Interviewer: The target is a bacterial family 13 glycoside hydrolase: MDKLQLNGNGKGRYSAKSMAKPINFLCIAPEAQEVCVIGDFNEWNGNSHAMNRQFDGSWSTQIDLPHGHHRYQFLIDGKPSLDPSANGVVRNEQNQRVSLIAVS

The starting minibinder is: SLSLEMQEKVMEARREQNRAGLKVLREGGSEDDIKEAFKRVIEKIAENEEEKRILEEYYGRHAELFIRLLIMNYEEEQQ

Structure prediction before any mutation:
Amino acid sequence: MDKLQLNGNGKGRYSAKSMAKPINFLCIAPEAQEVCVIGDFNEWNGNSHAMNRQFDGSWSTQIDLPHGHHRYQFLIDGKPSLDPSANGVVRNEQNQRVSLIAVS
Amino acid sequence: SLSLEMQEKVMEARREQNRAGLKVLREGGSEDDIKEAFKRVIEKIAENEEEKRILEEYYGRHAELFIRLLIMNYEEEQQ
């Protein structure tokens, strides 16, 4: 197990895309059939970033994210879920709570 | 490194813990009640001390996150 991060880890390159860092996302949803992560980075598209199921009931994926703040949430079988590991919680334009990650 | 049979038991334990934790929350229980329920699931599923040790190890890897997620999602559903 990564000793320090449930999400957030990064490396980048010197183009606009290379300034992005690989960030790890982890969700524990042992009874879910599908989990994905949606956010600013994929225009909140539920079909874009499916997470990979592990045998211990966790779900993970890695997304390259540029420096800055990113709003996101998990969809667990289509139902929104906050990430307890996030740096914060903010409200979106529909006054719904979403998770916030800071990528430095 | 785990056998497929043991991997299936780890997943079974996680699923049962999820159900037990939600039941505790629906009944008005506390985080400590969730932790106790999780312990009882491991004891129920383990067939011997070696299995219990393995299930406790995998439970421990993400226990805090798992419980926080259960509580957060439950509270969101109540709003």

All structures and binding changes here are computed predictions, not measurements.

What does the binder mutation Q7L do?

Designer: Gln7, in helix 1, rests against the target's Phe55. With leucine, the modelled interaction gets much weaker, and no reliable binding position emerges. The original contact doesn't explain why.

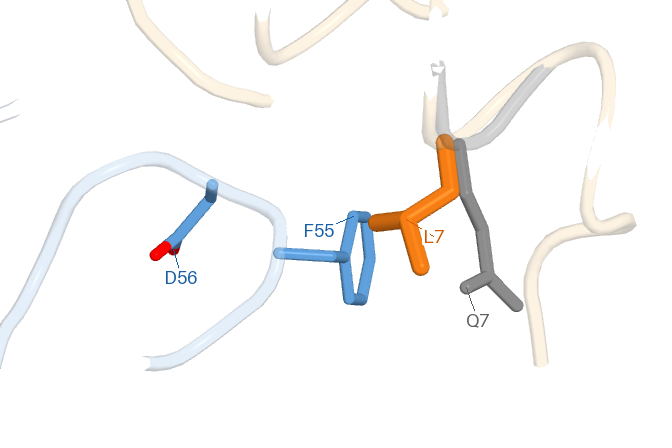
Q7L overlaid on the earlier pose near target Phe55 and Asp56, with the old side chain gray, the new one orange and target residues blue. Only one of the repeated predictions is pictured each time, with dashes for its possible hydrogen bonds; the description keeps to bonds found in a majority of the models.

Interviewer: What about L65V, in helix 3?

Designer: Leu65 lies against the target's Leu26, Ile28 and Pro84. This candidate is a poorer predicted binder. Valine only grazes target Ile28, Pro84 and Ser85, and is probably too short to cover this hydrophobic patch.

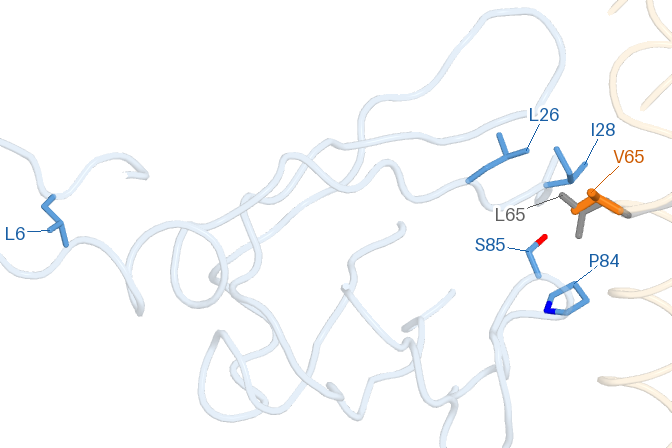
L65V beside target Leu26, Ile28, Pro84 and Ser85.

Interviewer: And V10M?

Designer: Val10, in helix 1, touches the target's Phe55 and Asp56. The modelled interaction weakens sharply, with no dependable placement of the binder. The longer methionine may fit poorly against that loop.

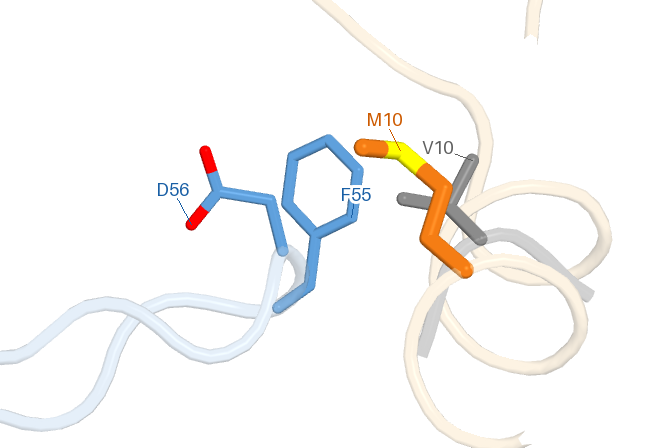
V10M overlaid on the earlier pose near target Phe55 and Asp56.

Interviewer: How does N18H fare?

Designer: Asn18, in helix 1, touches target Pro30 and hydrogen-bonds to Glu31. Histidine makes a far better predicted binder, so N18H is carried forward. It keeps both contacts and also packs against Glu31, suggesting that the ring adds contact surface while remaining suitably polar.

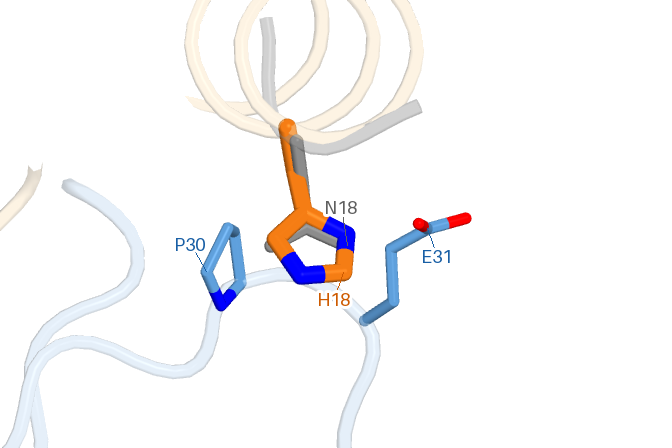
N18H beside target Pro30 and Glu31.

Interviewer: On that background, what does H62L do?

Designer: His62, in helix 3, sits on the target's strand residues Leu26 and Ile28. The modelled interaction gets weaker. Leucine reaches only Ile28, so it may cover the strand less well than the flat ring.

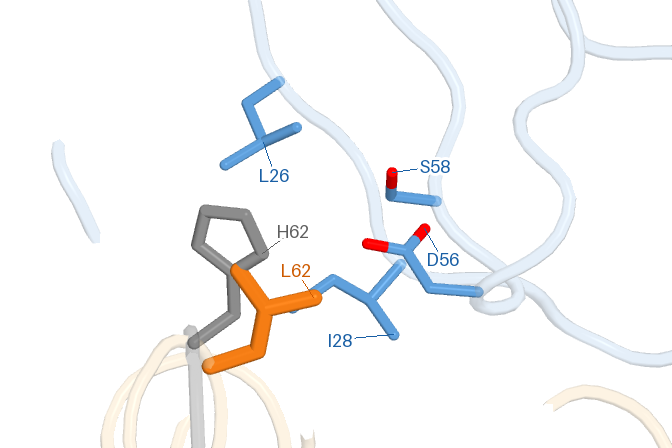
H62L near target Leu26 and Ile28.

Interviewer: What about V10W with N73L?

Designer: Val10 meets target Phe55 and Asp56, while Asn73, in helix 3, hydrogen-bonds to target Ser81. The pair gives a much poorer predicted binder with no convincing docked arrangement. Crowding by tryptophan or leucine's inability to form that bond could be responsible.

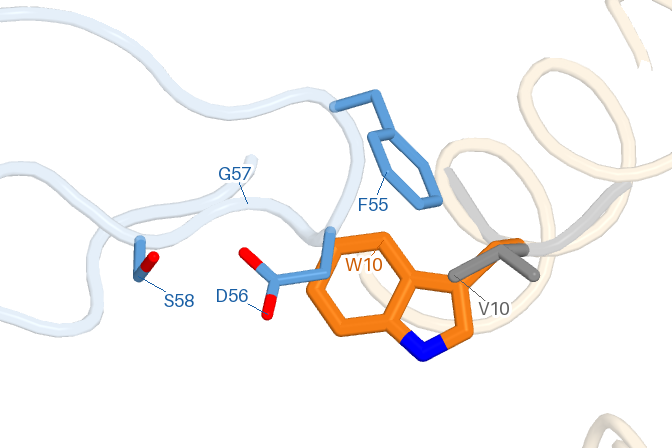
V10W overlaid on the earlier pose near target Phe55 and Asp56.

Interviewer: And L65W with L69E?

Designer: Both helix 3 leucines touch target Ile28 and Pro84, and Leu65 also reaches Leu26. The modelled interaction becomes far weaker, and the binder's placement is uncertain. Extra bulk, a charge on a nonpolar patch, or both may be at fault.

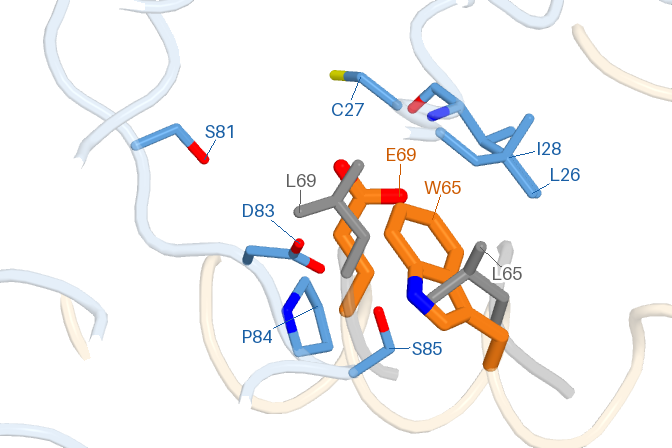
L65W and L69E near target Leu26, Ile28 and Pro84.

Interviewer: What happens with F66P?

Designer: Phe66 packs against the target's Ile28 and Pro30. The candidate is a far poorer predicted binder, without a trustworthy bound structure. Proline lacks a backbone amide hydrogen and probably disrupts helix 3.

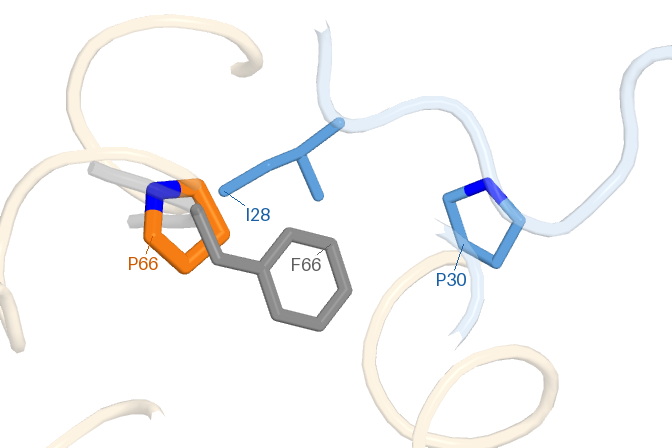
F66P near target Ile28 and Pro30.

Interviewer: How about R14S with H62Y?

Designer: Arg14, in helix 1, touches target Pro30 and Asp56 and hydrogen-bonds to the latter's backbone. His62 covers target Leu26 and Ile28. The modelled interaction weakens. Ser14 loses only the Asp56 packing, which binder Tyr62 and Tyr58 now supply, and binder Met11 gains a backbone hydrogen bond to target Phe55. These contacts don't explain the decline.

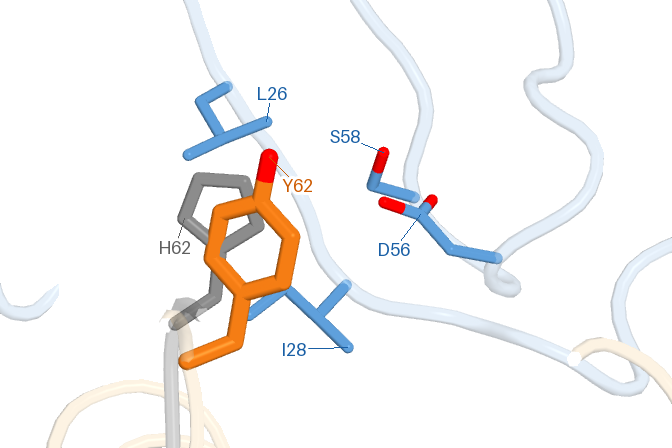
H62Y near target Leu26, Ile28 and Asp56.

Interviewer: What does V10M do now that the binder has His18?

Designer: Val10 still touches target Phe55 and Asp56, and replacing it again gives a much poorer predicted binder. Methionine keeps those contacts, but binder Arg15 loses a hydrogen bond to the backbone of target Pro30, and binder Glu77 leaves target Lys79. The larger side chain may shift the whole binder.

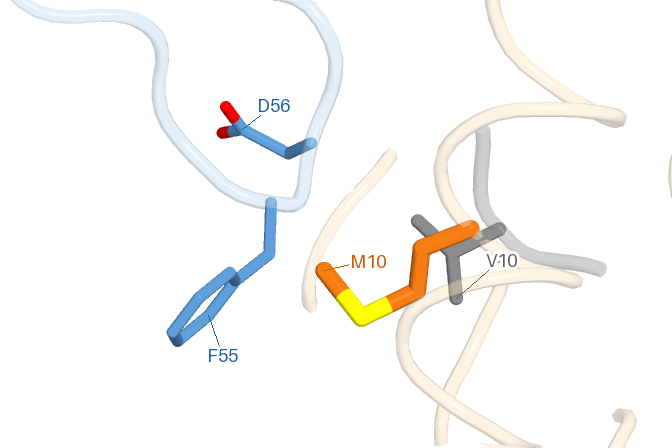
V10M beside target Phe55 and Asp56.

Interviewer: And N73T?

Designer: Asn73 hydrogen-bonds to the target's Ser81. With threonine, the modelled interaction gets much weaker. It finds no lasting contact, and binder Glu77 again loses target Lys79. Threonine's hydroxyl probably lacks the amide's reach.

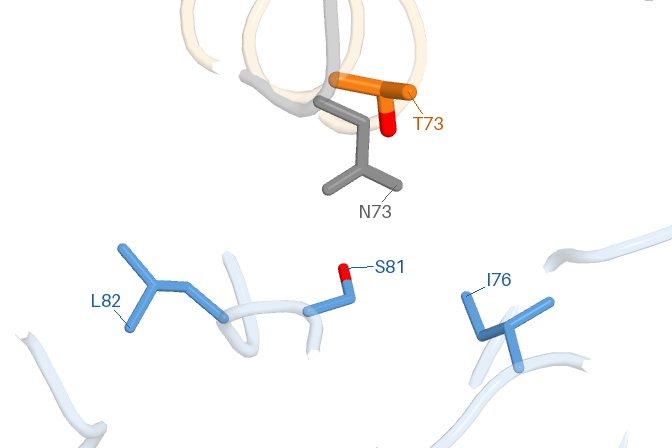
N73T near target Ile76, Ser81 and Leu82.

Interviewer: What comes of H18W with F66Y?

Designer: His18 touches target Pro30 and Glu31, hydrogen-bonding to the latter, and Phe66 touches target Ile28 and Pro30. This is a far poorer predicted binder. Both new rings keep the packing, but that bond disappears, as do contacts from binder Arg15, Asn73 and Glu77 to target Glu31, Ser81 and Lys79, respectively. Either larger ring might displace its neighbours.

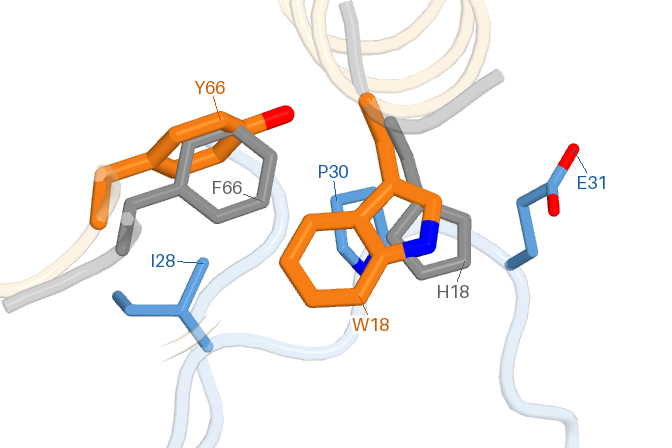
H18W and F66Y beside target Ile28, Pro30 and Glu31.

Interviewer: And L2K with E76Y?

Designer: Leu2, in the opening loop, touches target Phe55, while Glu76, in helix 3, forms a salt bridge with target Arg97. The modelled interaction weakens greatly. Lys2 has no stable partner, and Tyr76 rests on target Pro80 instead. Either lost contact could matter.

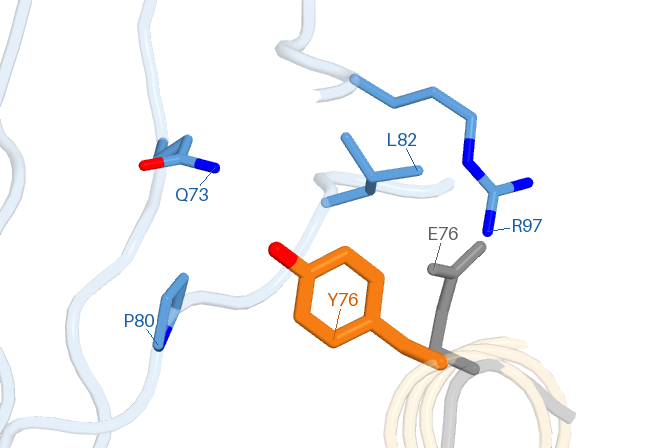
E76Y near target Pro80 and Arg97.

Interviewer: What does L65D do?

Designer: Leu65 covers target Leu26, Ile28 and Pro84. Aspartate makes a much poorer predicted binder, merely brushing target Pro84 and Ser85. It is short, like valine, and its charge is probably costly to bury.

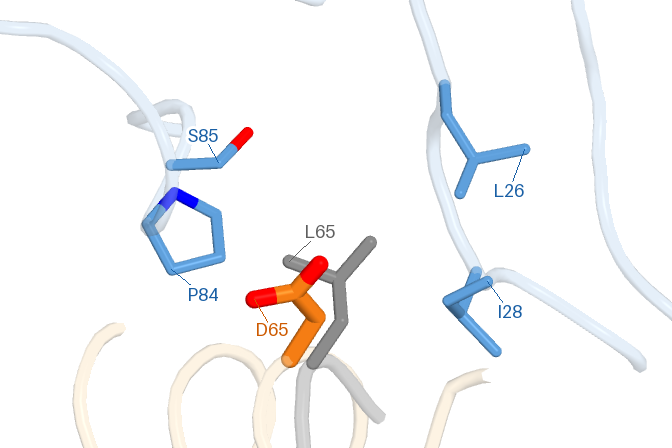
L65D near target Leu26, Ile28, Pro84 and Ser85.

Interviewer: How does R19F fare?

Designer: Arg19, in helix 1, packs against target Glu31 and forms a salt bridge with it. The modelled interaction gets far weaker. Phenylalanine still touches Glu31, but binder His18 loses its hydrogen bond there. Binder Arg15 takes over the salt bridge, apparently without making up the loss.

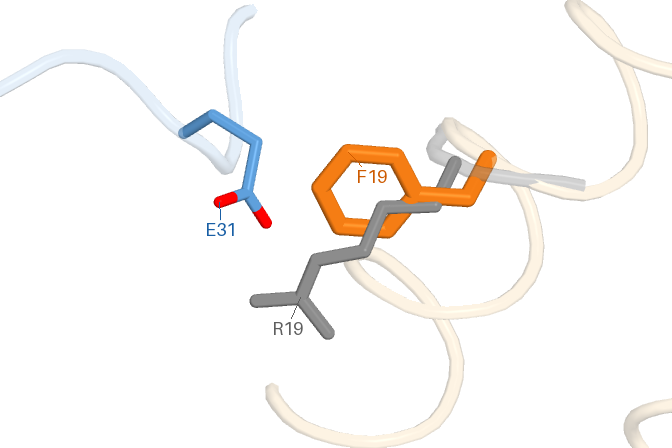
R19F beside target Glu31.

Interviewer: And E76S?

Designer: Glu76 pairs with the target's Arg97. The candidate is a poorer predicted binder. Serine makes no persistent contact, suggesting that the charge pair contributes.

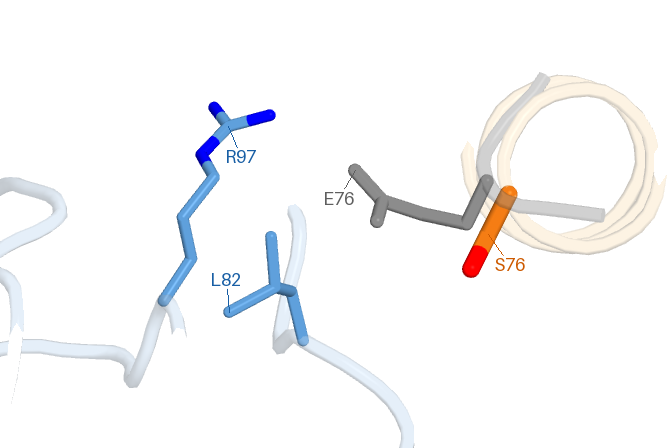
E76S near target Leu82 and Arg97.

Interviewer: What about F66H?

Designer: Phe66 lies on target Ile28 and Pro30. The modelled interaction gets stronger, and F66H joins N18H in the best design so far. Histidine keeps both contacts, and binder Glu76 gains packing against target Leu82, although binder His18 loses its hydrogen bond to target Glu31. A smaller ring may seat better, but the contacts don't settle the reason.

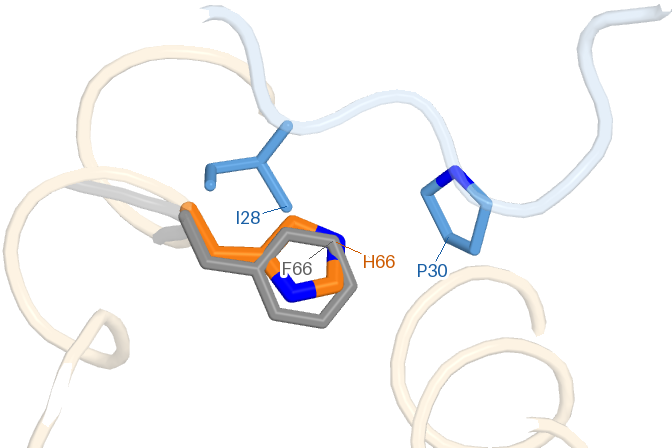
F66H beside target Ile28 and Pro30.

Interviewer: What happens with H18R and R68W?

Designer: His18 touches target Pro30 and Glu31, and Arg68, in helix 3, touches target Pro84. Together the mutations give a much poorer predicted binder with no well-defined position on the target. Either new side chain may fit badly against its loop.

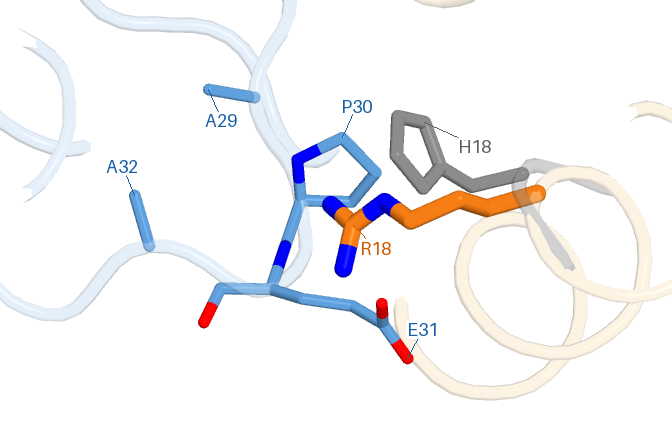
H18R overlaid on the earlier pose near target Pro30 and Glu31.

Interviewer: And R14A with L69F?

Designer: Arg14 touches target Pro30 and Asp56, bonding to the latter's backbone, while Leu69 now touches only target Pro84. The modelled interaction strengthens, so both mutations are kept. Ala14 retains just Pro30, but Phe69 reaches target Cys27, Ile28, Phe74, Asp83 and Pro84. Binder Met11 gains a backbone hydrogen bond to target Phe55, and binder His62 trades target Leu26 for Asp56. The phenyl ring plausibly fills spare space, though neither mutation can be credited alone.

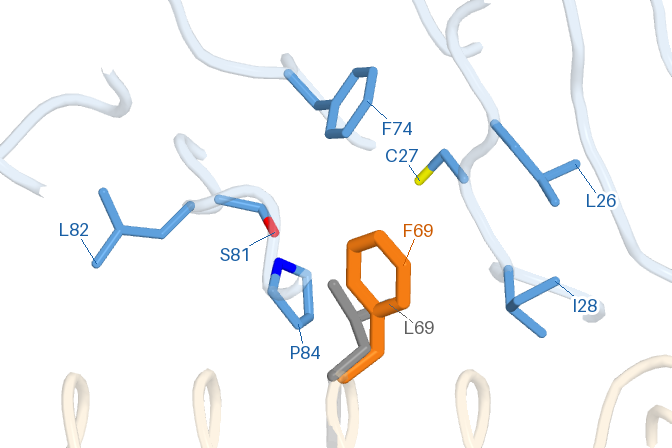
L69F among target Cys27, Ile28, Phe74 and Pro84.

Interviewer: Which design is best overall?

Designer: The one carrying R14A, N18H, F66H and L69F, a far better predicted binder than the start: SLSLEMQEKVMEAAREQHRAGLKVLREGGSEDDIKEAFKRVIEKIAENEEEKRILEEYYGRHAELHIRFLIMNYEEEQQ

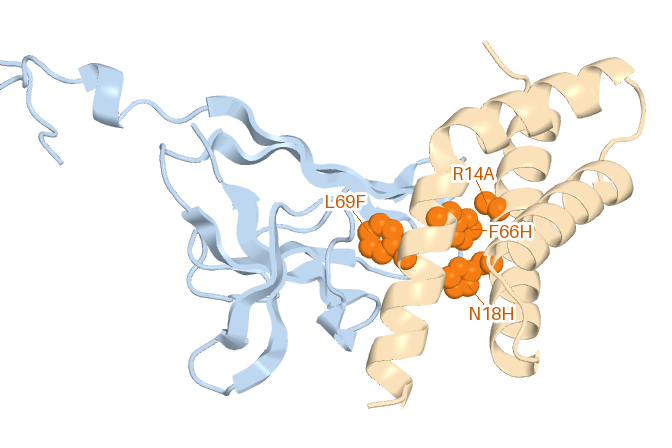
The final complex, with the target pale blue, the binder pale orange and the side chains changed by R14A, N18H, F66H and L69F as orange spheres.

Interviewer: What does this target want from a binder?

Designer: The predictions favor hydrophobic cover over the target's Leu26, Ile28 and Pro84, using leucine at binder position 65 and phenylalanine at 69, the latter alongside alanine at 14. Compact histidine rings suit binder positions 18, 62 and 66, along the target stretch from Ile28 to Glu31. Around target Phe55, the favored design keeps binder Leu2, Gln7, Met11, Tyr58 and the small Val10.

Polar partners matter too: binder Arg19 for target Glu31, binder Asn73 for target Ser81, and binder Glu76 for target Arg97. The predictions argue against breaking those pairs, and against leucine at binder position 7 or 62, more bulk at 10, a short or charged side chain at 65, and proline at 66.